Researcher: A leucine just ahead of three consecutive glutamates is the most distinctive residue of this site. It belongs to a bacterial GIY-YIG nuclease family protein, of which our sequence may be one domain.

The target is: MANECIWTGASGKKYKYTIYAMDTDWNDVAGNYIFAKETSPHNWVAVYIGETESFKERLPNHNELPCVHRNGGTHIHAHTNSDSSARLEEEADLLADQGTPCNQ

The starting minibinder is: MSDDLDENSPANIRNRRFLAAVRVYIAKRGGRISRKMARIAKRVAPKVKNPKYRRALEELLRQVESGEIQFPPGAPPDDRDRDDR

The two are predicted to dock like this:
Amino acid sequence: MANECIWTGASGKKYKYTIYAMDTDWNDVAGNYIFAKETSPHNWVAVYIGETESFKERLPNHNELPCVHRNGGTHIHAHTNSDSSARLEEEADLLADQGTPCNQ
Amino acid sequence: MSDDLDENSPANIRNRRFLAAVRVYIAKRGGRISRKMARIAKRVAPKVKNPKYRRALEELLRQVESGEIQFPPGAPPDDRDRDDR
């Protein structure tokens, strides 16, 4: 039942994300995340791209939730990664390819 | 004989990809950078050990600070010039 979505960066590298509900009870782990909307079955558009040292600390009260809601975000895609340099590289790679309205 | 080639080491592949990502971002936005991407670049720069890639990233950040690479319109000024007075 876990759904997955593959996001492609500007480099052509592919990143596998797991799809979660907005009200997920997050673990205290580091990783990359995308607030996303499903535009048609299995087709996702990124609304906000980020990384964090802790999903539990960052995601429930995210400062961009009002923007995400205005732009139709319904789900959070995420995967864990404890390597901060890798998380920053991935975030930049995805941001370079995606037109995310809430990463201004 | 090269077990860790400068250009093919995992760190240098990562550095090259990061620089390319930032440059693509700027090109797609008419020469502008978001504050988010600029913050990412600032966090990455001190972690880059290879001098070629570090200098390239530092030069990009210098261009942001000089206004050669601009932010989107309407952003408020940074308050760093008012440090803890």
């Amino acid at each position: 039942m876990a759904n997955e979505c593959i996001w492609t960066g500007a480099s052509g590298k592919k990143y596998k994300y797991t799809i979660y509900a907005m009200d997920t009870d997050w673990n205290d782990v580091a990783g990359n995340y995308i607030f996303a909307k499903e535009t048609s079955p299995h087709n996702w558009v990124a609304v906000y791209i980020g990384e964090t040292e802790s999903f539990k600390e960052r995601l429930p009260n995210h400062n961009e939730l009002p923007c995400v809601h205005r732009n139709g975000g319904t789900h959070i895609h995420a995967h864990t990664n404890s390597d901060s340099s890798a998380r920053l590289e991935e975030e930049a790679d995805l941001l370079a390819d995606q037109g995310t309205p809430c990463n201004q | 004989m090269s077990d860790d080639l400068d250009e093919n080491s995992p760190a240098n592949i990562r550095n090259r990809r990061f620089l390319a990502a930032v440059r693509v971002y700027i090109a797609k936005r008419g020469g502008r950078i978001s504050r988010k991407m600029a913050r990412i670049a600032k966090r990455v720069a001190p972690k880059v050990k290879n001098p070629k890639y570090r200098r390239a990233l530092e030069e990009l950040l210098r261009q942001v600070e000089s206004g050669e690479i601009q932010f989107p319109p309407g952003a408020p000024p940074d308050d760093r010039d008012r440090d803890d007075r």

Modeller: The structures and outcomes here are all predictions, with no binding measurements behind them. Each candidate is made from the parent sequence, meaning the best design so far. The starting binder has no reliable placement on the target.

Researcher: What comes of changing the binder's S to D at position 34, in a loop, and K to R at position 36, in helix 2?

Modeller: The candidate ranks worse. Neither it nor the parent sequence has a dependable pose, so contacts cannot say which change is responsible.

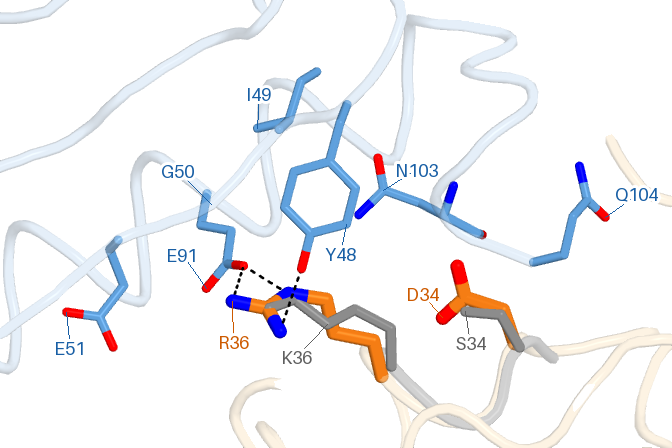
S to D at position 34 and K to R at position 36, with old side chains gray, new ones orange and target residues, including Y48, E91 and Q104, blue. In every panel, a dashed line is a polar contact in that particular model; a bond that most other predictions lack is treated as absent in the text.

Researcher: And R to L at position 29, in helix 1?

Modeller: That is inferior by the score. A positive side chain becomes hydrophobic, but the binder's placement stays uncertain and offers no explanation.

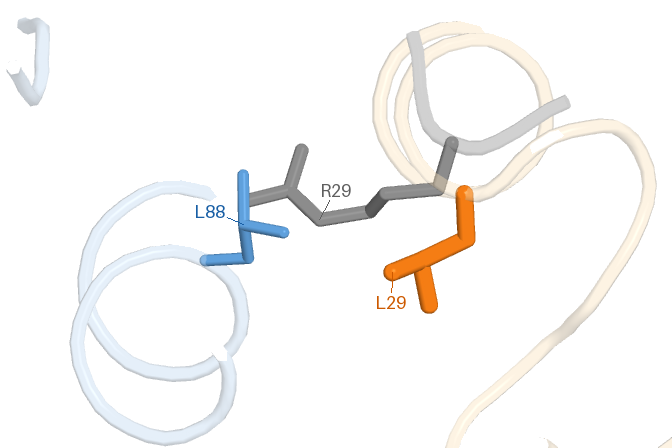
R to L at position 29 with target L88, the old binder overlaid on the new pose.

Researcher: How does M to I at position 37, in helix 2, fare?

Modeller: It is computed to be unfavorable. Isoleucine branches close to the backbone and may suit this helix less well than flexible methionine, though there are no trustworthy contacts to compare.

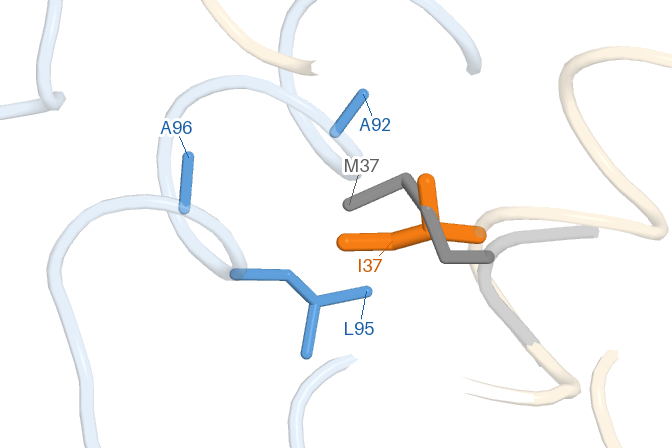
M to I at position 37 with target A92, L95 and A96.

Researcher: What about R to I at position 29?

Modeller: It ranks worse, as leucine does, and the pose remains unresolved. Both changes give up arginine's charge, which might be the shared cost.

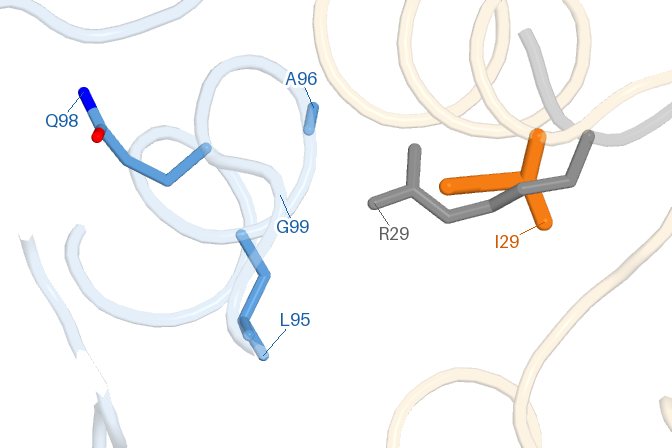
R to I at position 29 with target L95, A96, Q98 and G99.

Researcher: Earlier in helix 1, what does R to A at position 14 do?

Modeller: It makes a poorer predicted binder. Most of the side chain disappears, but with neither version placed reliably, I cannot name a lost interaction.

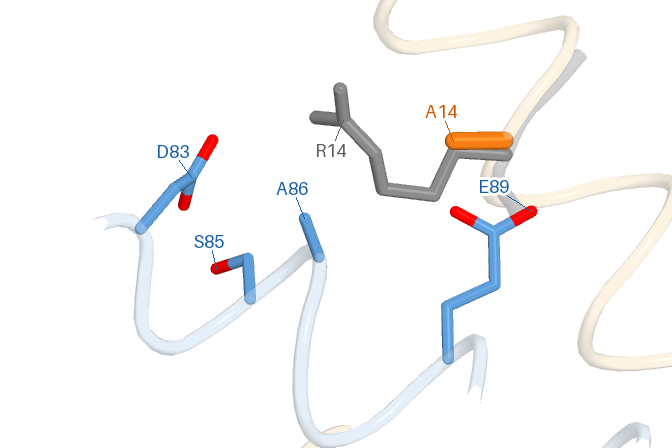
R to A at position 14 with target D83, S85, A86 and E89.

Researcher: Suppose R to I at position 29 comes with R to L at position 43, in helix 2.

Modeller: The pair is inferior by the score. Trading two charges for hydrophobic groups yields no settled pose to interpret, and the starting design remains the parent sequence.

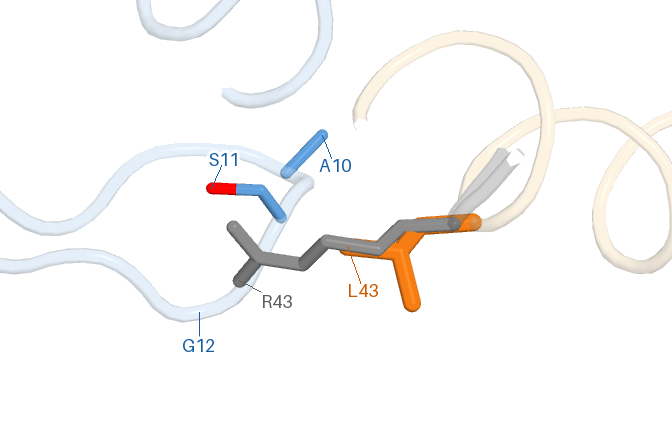
R to L at position 43 with target A10, S11 and G12, the old binder overlaid on the new pose.

Researcher: What happens with R to Y at position 35, in helix 2?

Modeller: This candidate ranks better and becomes the parent sequence. The binder now has a credible pose, in which the backbone of its Y35 forms a hydrogen bond with the backbone of target Q104. That bond does not use the side chain, so tyrosine may help indirectly, perhaps by letting this part of the helix settle against the end of the target chain.

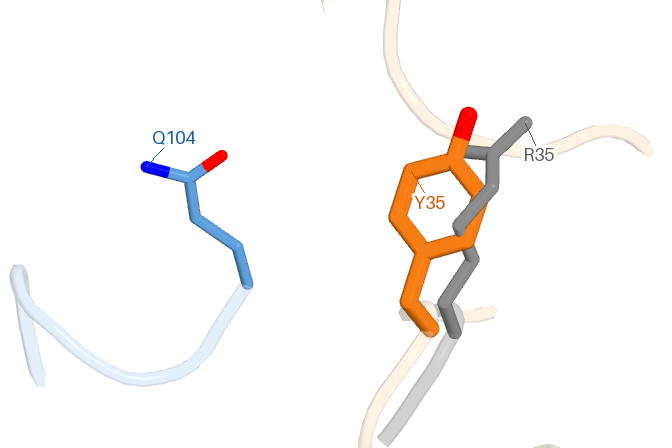
R to Y at position 35 with target Q104.

Researcher: With Y35 carried forward, how does R to E at position 14 fare?

Modeller: It ranks far worse. In the parent sequence, binder R14 rests against target S85 and E89; with glutamate, the defined pose is lost. Placing a negative charge beside E89 plausibly turns attraction into repulsion.

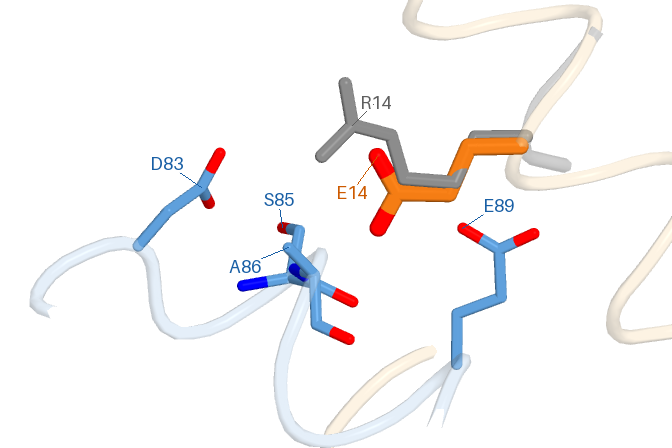
R to E at position 14 with target D83, S85, A86 and E89, the candidate overlaid on the earlier pose.

Researcher: And A to R at position 20, also in helix 1?

Modeller: The modelled interface deteriorates. Binder A20 has no consistent partner on the target, yet arginine there leaves the placement uncertain. The contacts do not explain why.

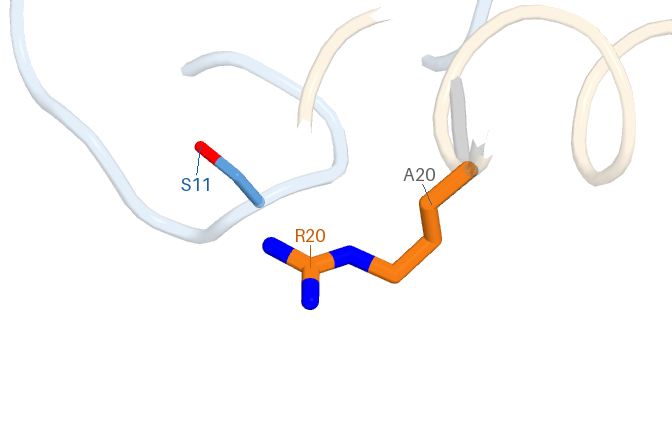
A to R at position 20 with target S11, the candidate overlaid on the earlier pose.

Researcher: What about F to Q at position 18, in helix 1, together with Y to E at position 35?

Modeller: That is a far poorer predicted binder. The parent sequence lays F18 against target L88 and A92 and bonds Y35 to target Q104, whereas the candidate has no reliable pose. Glutamine probably covers that hydrophobic patch less well than an aromatic ring, but either change could account for the drop.

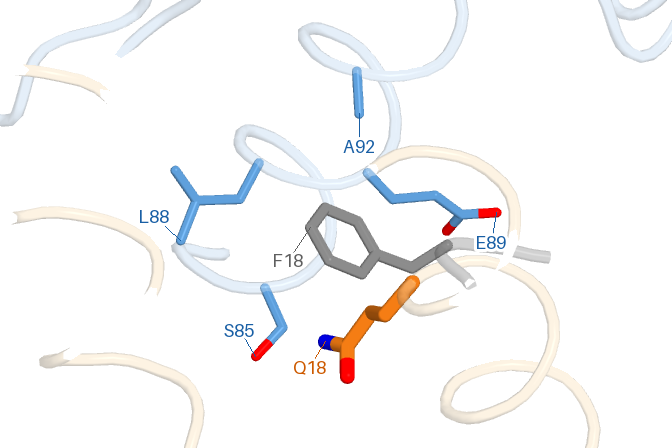
F to Q at position 18 with target S85, L88, E89 and A92, the candidate overlaid on the earlier pose.

Researcher: How does R to A at position 14 behave now that Y35 is present?

Modeller: It is again computed to be unfavorable. Arginine's contacts with target S85 and E89 go, along with confidence in the pose. The penalty is smaller than with glutamate, which suggests that removing the positive charge costs less than reversing it.

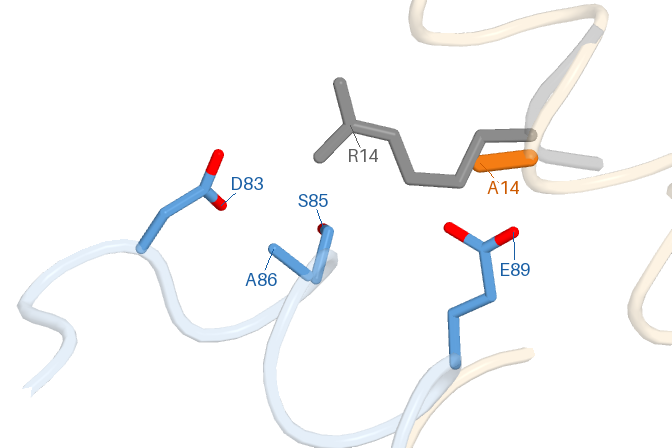
R to A at position 14 with target D83, S85, A86 and E89, the candidate overlaid on the earlier pose.

Researcher: In helix 2, what comes of K to Q at position 36 and I to E at position 40?

Modeller: The modelled interface deteriorates sharply. Beforehand, binder K36 forms a salt bridge with target E91 and lies along L95, while binder I40 sits against target L88 and E91. Afterwards there is no secure placement. Glutamine cannot keep the salt bridge, and glutamate would bring negative charge up to a leucine and another acid. Both are plausible costs, and this candidate cannot separate them.

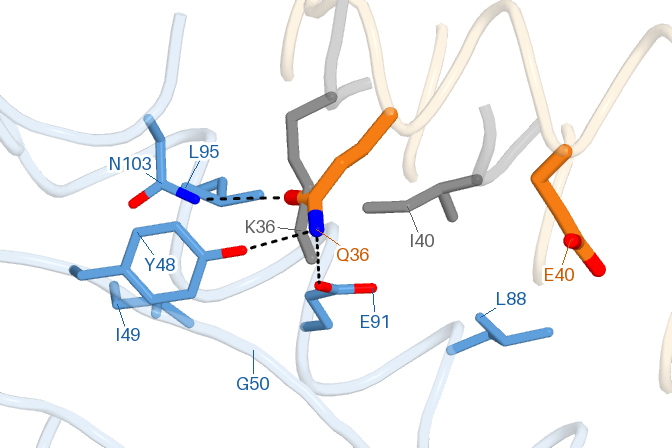
K to Q at position 36 and I to E at position 40, with target residues including Y48, L88, E91 and L95.

Researcher: And S to L at position 34, in the loop before that helix?

Modeller: It is inferior by the score. Binder S34 only grazes target Q104, and with leucine the pose becomes doubtful. The loop may prefer a small, neutral polar residue, but so faint a contact is thin evidence.

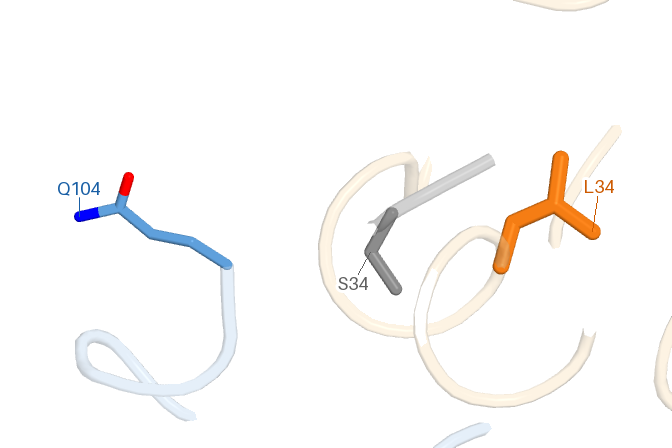
S to L at position 34 with target Q104, the candidate overlaid on the earlier pose.

Researcher: Out in the binder's tail loop, what does D to E at position 81 do?

Modeller: It ranks about the same, so the parent sequence stays. Binder D81 touches target N63, while the longer glutamate finds no lasting partner. Binder K47 also loses its contact with target L88. Neither contact appears to contribute much.

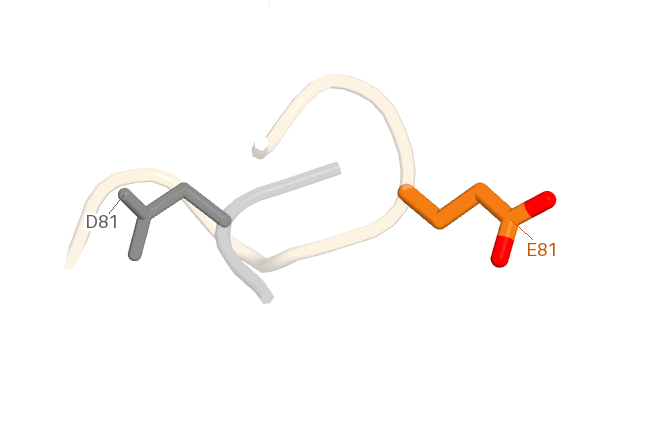
D to E at position 81, the old binder overlaid on the new pose, with no target residue near enough to draw.

Researcher: What happens with R to Y at position 14?

Modeller: It is computed to be strongly unfavorable. The pose that holds R14 against target S85 and E89 gives way to an uncertain one. Since alanine, glutamate and tyrosine all fall short, I infer that this acidic spot favors a flexible, positive side chain, and that bulk alone is no substitute.

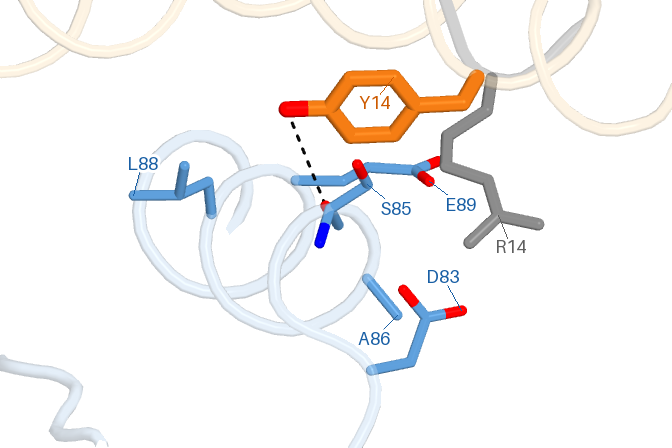
R to Y at position 14 with target D83, S85, A86, L88 and E89.

Researcher: How about V to Y at position 24, in helix 1?

Modeller: The candidate is level by the score and is not kept. Valine just brushes target A10 and A96, and tyrosine makes fuller contact with both. However, binder K28 loses its hydrogen bond to the backbone of target A96, and binder K47 leaves target L88. The gains and losses may cancel.

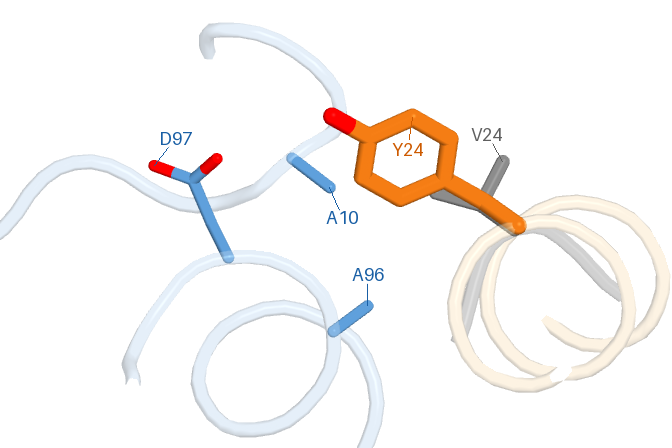
V to Y at position 24 with target A10, A96 and D97.

Researcher: What of K to Q at position 47, in helix 2, with P to D at position 76, in the tail?

Modeller: The ranking is essentially unchanged, and neither change is carried forward. Where K47 leans on target L88, glutamine only skims S85 and L88. Binder P76 has no regular partner, whereas D76 gains a hydrogen bond to target Q104 involving the backbone. Binder D84, though, comes close to the similarly negative target E51, which could offset that gain.

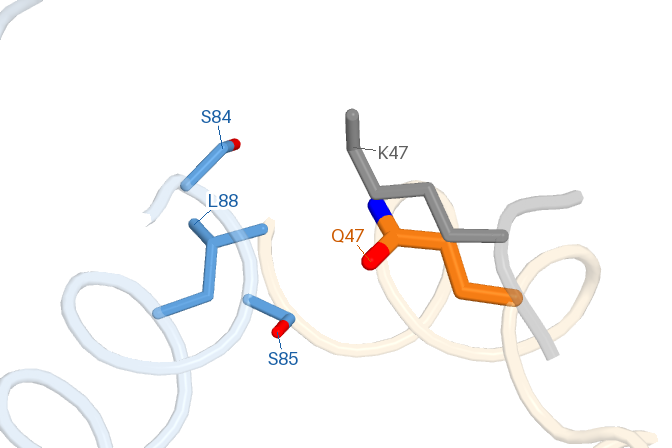
K to Q at position 47 with target S84, S85 and L88.

Researcher: Back in helix 1, how do V to T at position 24 and Y to F at position 25 fare?

Modeller: Together they make a far better predicted binder, which becomes the parent sequence. Threonine sits against target A96, where valine has only glancing contact with A10 and A96. Phenylalanine keeps tyrosine's contacts with target L95 and A96, and binder K47 loses its contact with target L88.

Researcher: What does the chemistry suggest?

Modeller: Target L95 and A96 are nonpolar, so a ring without a hydroxyl may be easier to bury there. Threonine keeps roughly valine's size while adding a polar group, which may suit the edge of that patch. The contacts shift little for so large a gain, and neither change is seen alone, so the credit belongs to the pair.

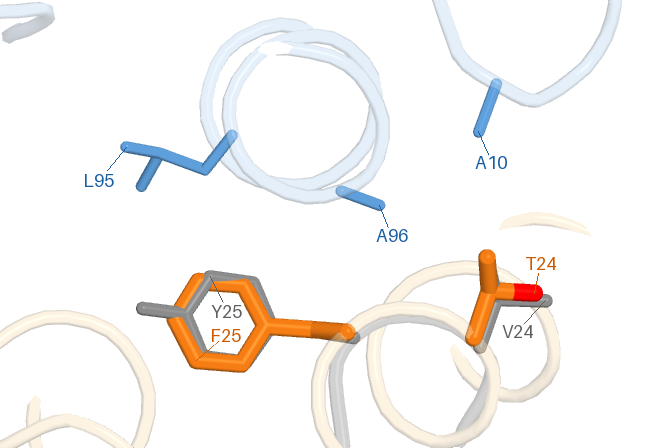
V to T at position 24 and Y to F at position 25, with target A10, L95 and A96.

Researcher: And V to Y at position 44, in helix 2?

Modeller: That candidate is superior by the score and is kept. Valine reaches only target L88, while tyrosine spans S85 and L88. Relative to the parent sequence, binder R14 also gains contact with target A86, and binder F18 with target L88 and E89. The larger ring probably fills space along the target helix and helps both binder helices seat against it.

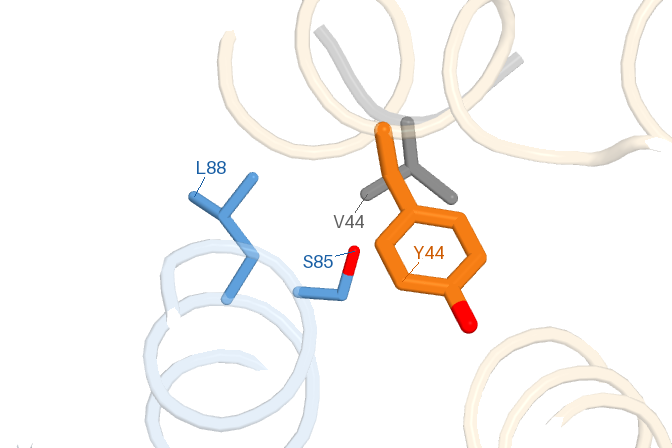
V to Y at position 44 with target S85 and L88.

Researcher: Which design is best overall?

Modeller: The one carrying T24, F25, Y35 and Y44. It ranks far better than the start, and its interface is predicted with confidence.

Its sequence is: MSDDLDENSPANIRNRRFLAAVRTFIAKRGGRISYKMARIAKRYAPKVKNPKYRRALEELLRQVESGEIQFPPGAPPDDRDRDDR

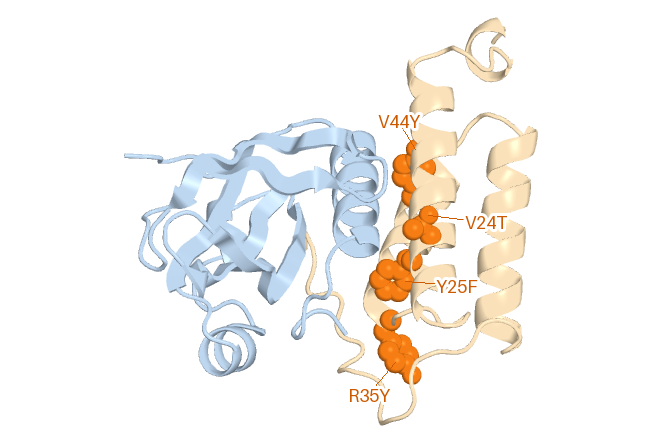
The whole final complex, with the target pale blue, the binder pale orange and the side chains that differ from the start as orange spheres.

Researcher: What, then, does this target want from a binder?

Modeller: The predictions favor two helices covering the nonpolar stripe of target L88, A92, L95 and A96. The binder does this with aromatic rings at F18, F25 and Y44, hydrophobic chains at M37 and I40, and small residues at A21 and T24. Its Y35 lies against target Q104 and bonds to it through the backbone.

Around that stripe, they favor positive side chains facing the target's acids. In the final model, binder R14 forms salt bridges with target D83 and E89, binder K28 with target D97, binder K36 with target E91, and binder R43 with target E51. The case for arginine at position 14 is the firmest, because single changes isolate it. The others rest on modelled contacts or paired changes.

Researcher: And what should a design avoid?

Modeller: The predictions disfavor replacing binder R14, especially with glutamate or tyrosine. Judging from paired changes, they also disfavor polar or acidic residues in place of F18 and I40. Extra hydrophobicity is no general remedy, since leucine at position 29 or 34 ranks worse, and the changes at positions 47, 76 and 81 make little difference. What they favor is nonpolar surface placed directly over the target's stripe, with positive charges kept around its acidic rim.